The target is an electron transfer flavoprotein beta subunit/FixA family protein from bacteria: MKKIVVLAKQVPDTANVTGDAMKPDGTVNRAALPAIFNPEDLNALEMGLSIGEKLGFEVHVVTMGPPKAVEILKHSLYMGADNVWLISDRRFAAADTLATSYVLAEAVKKLGDVQLVLAGRQAIDGDTAQVGPQVAEKIDFNQVTYVTELKEVDVDHVVLERDGETRSETIRTGFPVLLTVTAEANTPRFPNAARMLQFFRAGLESDFDEESLKIARENGWVVPTWTLDDMGLDPERCGLSGSPTKVHKIKSITLKGTDLQLFNRDKTGIQEMVRNIVKDYVEVER

The starting design is a 64-residue minibinder with three helices: SMSDKEYRTLKRLINEADRAIKQGDEARVKALARQIMENATDKKLAADLVKDILLHFDRFMKNR

The site spans two stretches of the target. One, from Phe190 to Arg201, includes the helical residues Ala193, Met196 and Leu197. The other, from Asp259 to Val282, includes a loop and a helix bearing Ile270, Met273, Val274, Ile277 and Val278. Residues numbered 64 or below are the binder's throughout, and higher numbers are the target's. All structures here are modeled, so every effect on binding is a prediction, not a measurement. Each mutant is compared with its parent, the best design so far.

Binder Asp48, in helix 3, lies against target Met196. What does D48V do?

The mutant is inferior by the score. Val48 touches Leu260 instead, and the salt bridge from binder Lys44 to target Asp259 disappears. The new nonpolar contact probably does not repay those losses.

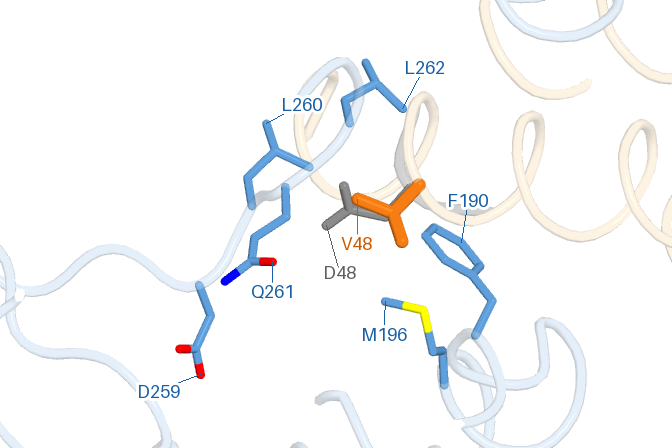
D48V near target Met196, Asp259 and Leu260, with the old side chain gray, the new one orange and target residues blue. Dashes in these pictures mark polar contacts in a single prediction; the discussion ignores those that don't recur across predictions.

Binder Leu10, in helix 1, meets target Leu197. How does L10R fare?

It brings a large predicted loss. The binder can no longer be placed reliably, so its new contacts are unknown. A long, charged side chain is likely a poor partner for the target's leucine.

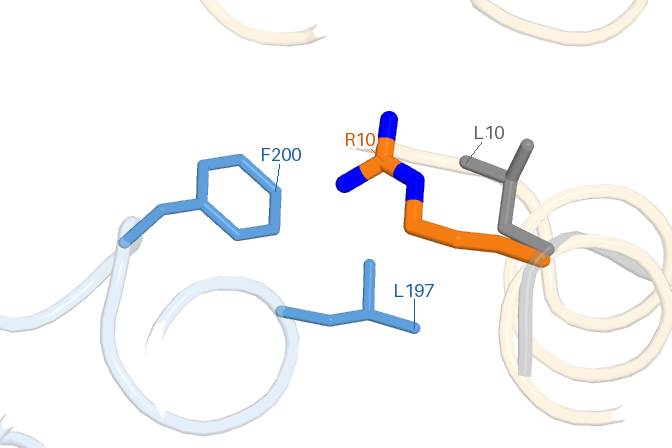
L10R laid onto the parent's pose, with target Leu197 and Phe200.

Met2, in the binder's opening loop, rests on target Leu197 and Phe200. What follows from M2S?

A predicted loss follows, and the modeled pose is uncertain. Serine is short and polar, and presumably cannot cover the hydrophobic pair as methionine does.

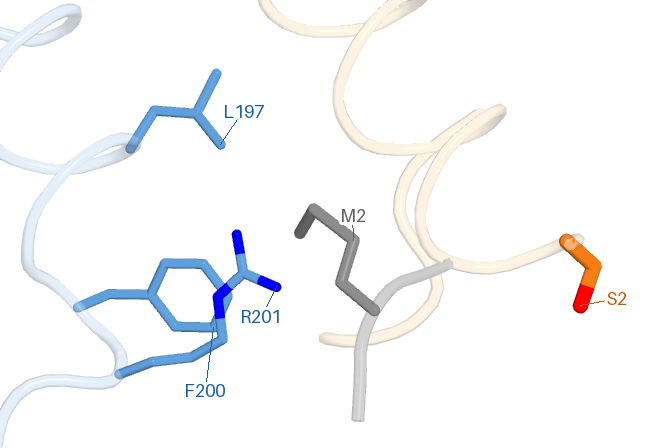
M2S laid onto the parent's pose, with target Leu197, Phe200 and Arg201.

L10F puts an aromatic ring where binder Leu10 touches target Leu197. How does it compare with the parent?

By the score, it is inferior. Phe10 still reaches Leu197, but the binder shifts. Its Asp18, Ile21 and His56 come onto target Phe190, while the Lys44 salt bridge and the contacts of Leu49 with Ala193 and Asp52 with Asn192 are lost. The ring may be too bulky for the original arrangement.

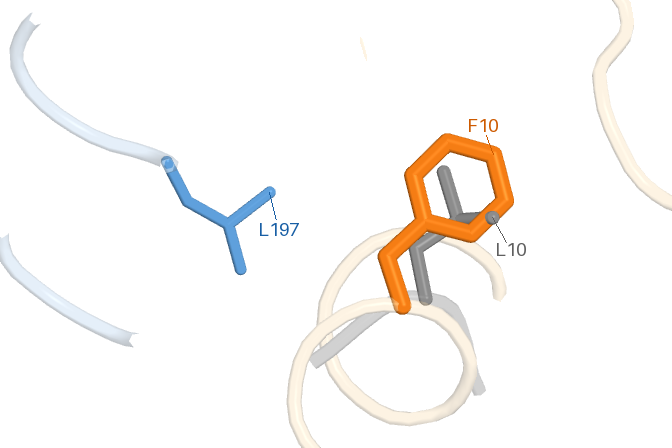
L10F beside target Leu197, with the parent laid onto the new pose.

Binder Arg59, in helix 3, only grazes target Phe190. What happens when R59E reverses its charge?

The result is a predicted gain, and this mutant becomes the parent. Glu59 settles against Phe190. Closer packing may help, as may removing a positive charge near a site that includes Arg265, though no new salt bridge appears.

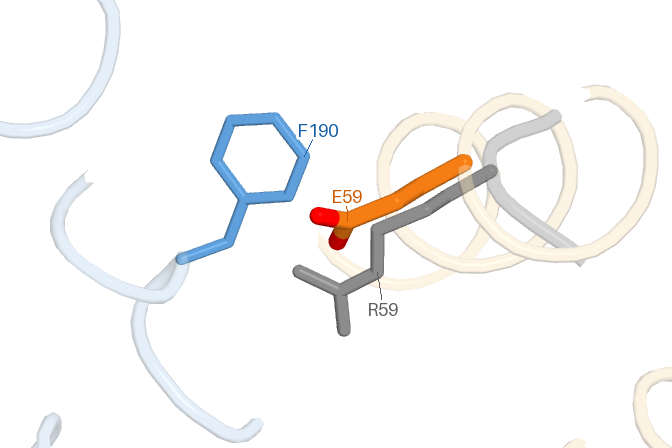
R59E beside target Phe190.

Binder Glu38, in helix 2, makes only marginal contact with target Tyr281. What is the effect of E38H?

This substitution gives a predicted loss, even though His38 makes fuller contact with Tyr281. The contacts do not explain the result.

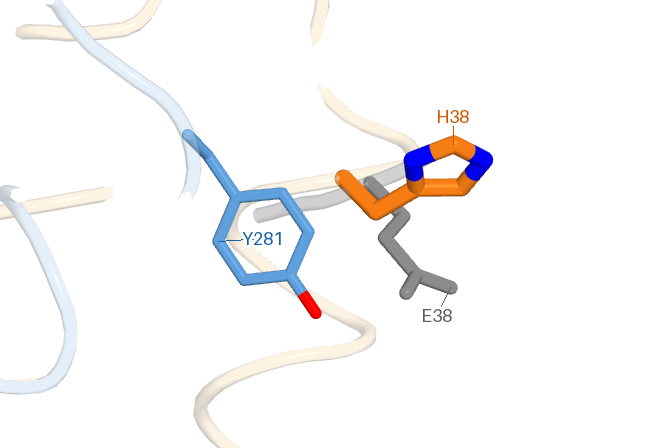
E38H beside target Tyr281.

L10N replaces binder Leu10, against target Leu197, with a neutral side chain of similar size. How does it turn out?

It is far inferior by the score, and no dependable pose emerges. Asparagine's polar amide probably suits this nonpolar contact poorly. Together with arginine and phenylalanine, it suggests that both the hydrophobicity and the shape of leucine matter here.

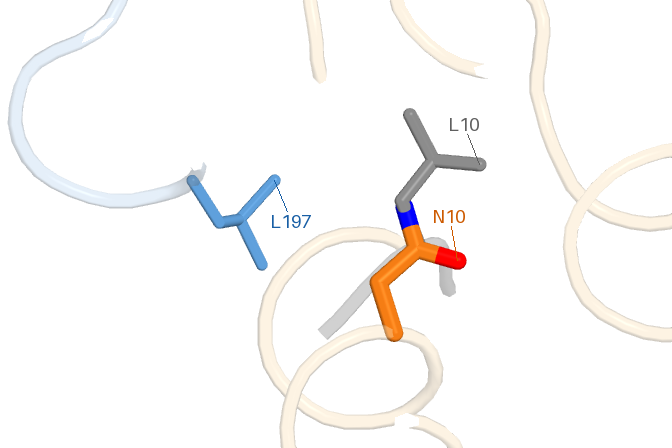
L10N beside target Leu197.

Binder Leu49, in helix 3, contacts target Ala193 and Met196. What does L49M bring?

The mutant is superior by the score, and L49M is carried forward with R59E. Met49 keeps both partners. Binder Leu45 and Asp48 gain contact with Met196, and Lys51 with Phe190, while Val50 leaves Ile277 and Asp52 leaves Met196. Binder Lys62 also no longer sits close to the like charge of target Lys267. Flexible methionine may let the helix seat more comfortably.

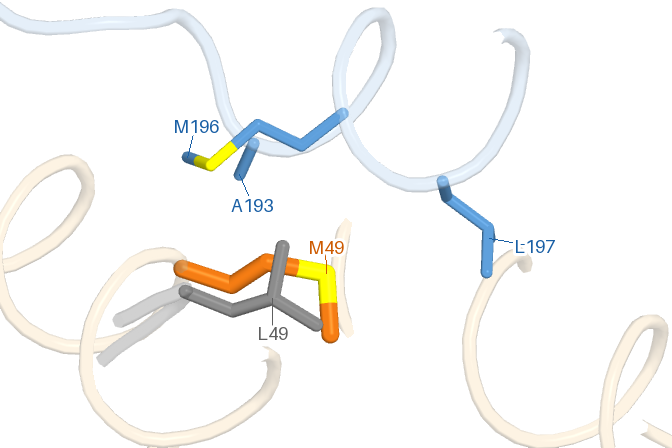
L49M with target Ala193, Met196 and Leu197.

Binder Asp52, in helix 3, touches target Phe190, Asn192 and Ala193, and hydrogen bonds to the Ala193 backbone. How does D52I fare?

It yields a predicted gain, making R59E+L49M+D52I the parent. Ile52 fits against Pro191, Asn192, Ala193 and Met196. The old hydrogen bond goes, as does the contact of Lys51 with Phe190, but binder Ile53 now reaches Ala193, and His56 meets Phe190 and hydrogen bonds to the Pro191 backbone. A nonpolar side chain probably suits this patch better than a carboxylate, which is costly to remove from water.

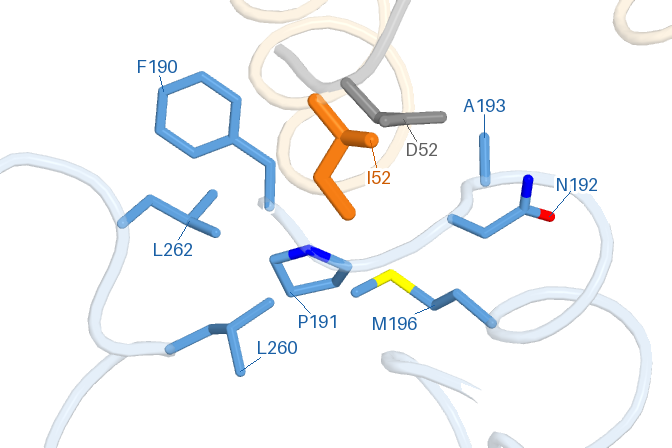
D52I with target Phe190, Pro191, Asn192, Ala193 and Met196.

Binder Ile14, in helix 1, sits against target Ala193, Ala194 and Leu197. What comes of I14Y?

The predicted loss is large. Tyr14 retains only Ala193, while binder Ile52 loses Asn192 and Ile53 loses Ala193. The larger ring seems not to fit against the target helix, disturbing its neighbors' packing too.

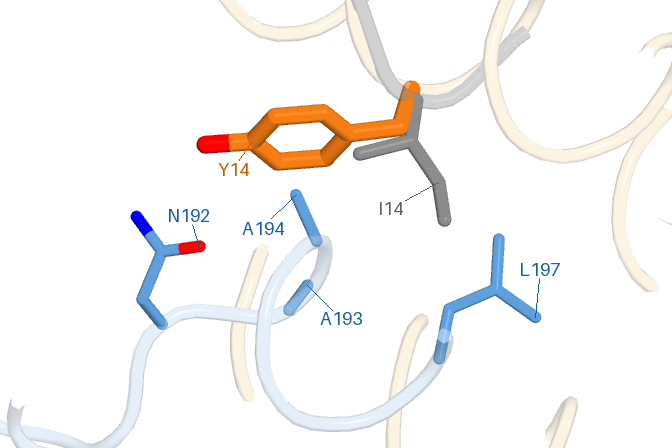
I14Y with target Asn192, Ala193, Ala194 and Leu197.

Binder Lys51, in helix 3, lies along target Leu262 and Val274. What does K51R do?

It is about level by the score, so the parent stays. Arg51 touches the same two residues, probably through the nonpolar part of its side chain, as lysine would.

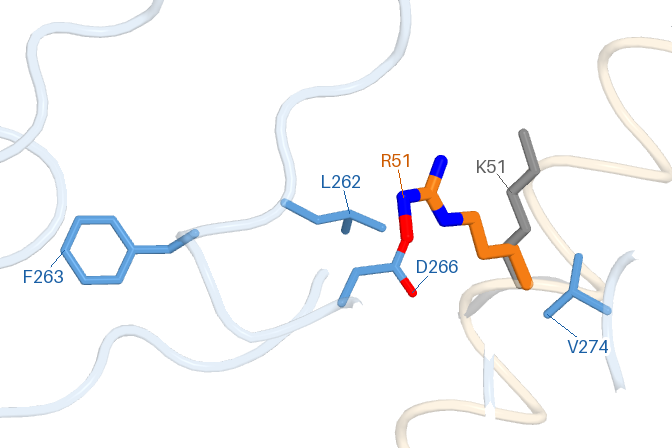
K51R with target Leu262, Phe263, Asp266 and Val274.

K51M removes the charge from that same contact with target Leu262 and Val274. What is the outcome?

There is essentially no predicted change, and Lys51 is retained. Met51 keeps both partners, suggesting that a long side chain serves here with or without a positive charge.

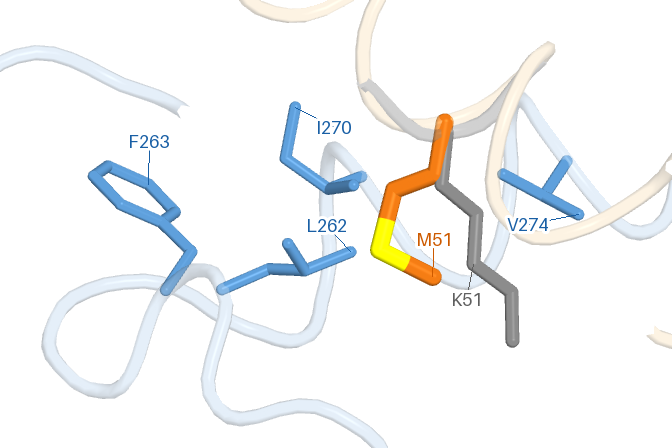
K51M with target Leu262, Phe263, Ile270 and Val274.

Binder Glu59 leans on target Phe190. What happens when E59D shortens it?

Mutant and parent are comparable by the score, and Glu59 stays. Asp59 still contacts Phe190. Either acid apparently serves, so the advantage over arginine may lie in charge or in smaller size.

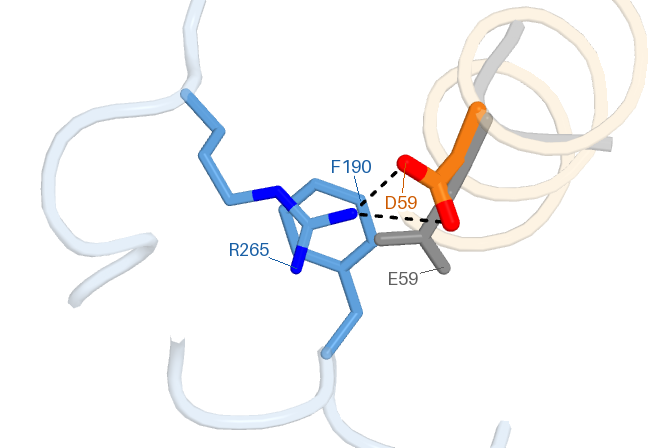
E59D with target Phe190 and Arg265.

Binder Glu38 just brushes target Tyr281. How does E38N compare?

The prediction is about unchanged, and the substitution is not kept. Asn38 rests against Tyr281 and hydrogen bonds to it, while binder Lys30 loses target Ile277. These changes may cancel. As with histidine, more contact with Tyr281 brings no predicted gain.

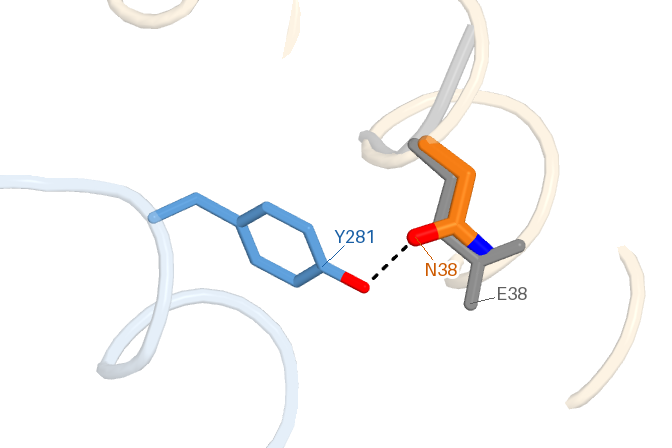
E38N beside target Tyr281.

The best design overall is L49M+D52I+R59E, far superior to the start by the score and with a confidently modeled interface: SMSDKEYRTLKRLINEADRAIKQGDEARVKALARQIMENATDKKLAADMVKIILLHFDEFMKNR

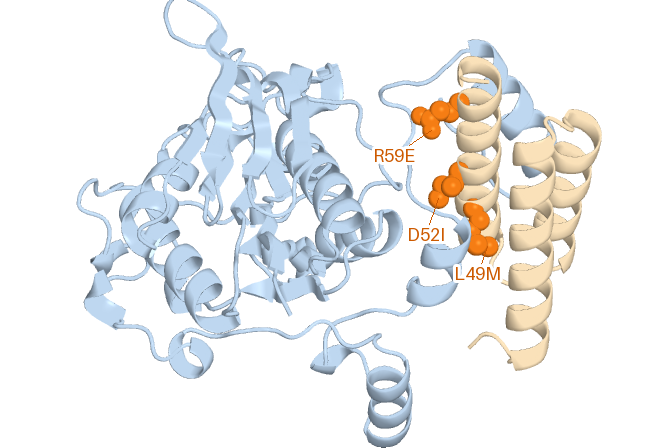
The final complex, with the target pale blue, the binder pale orange and the side chains of L49M+D52I+R59E as orange spheres.

The predictions favor a binder that covers the target's Ala193, Met196, Leu197 and Phe200 with well-fitted nonpolar side chains: methionine at binder positions 2 and 49, leucine at 10, and isoleucine at 14 and 52. Beside target Phe190, they favor an acid of either length over arginine at 59, with His56 nearby bonding to the target backbone. Binder Ala33, Met37, Ala47, Leu54 and Leu55 cover the target's other helix, and Lys44 pairs with Asp259, though none of these was varied. Position 51 accepts lysine, arginine or methionine, and position 38 glutamate or asparagine.

The predictions disfavor charged or polar replacements for Leu10, serine at 2, aromatic rings at 10 or 14, valine at 48 and histidine at 38. On this target, an added contact or a more hydrophobic side chain is not enough for a predicted gain: it also appears to need to fit with the packing around it.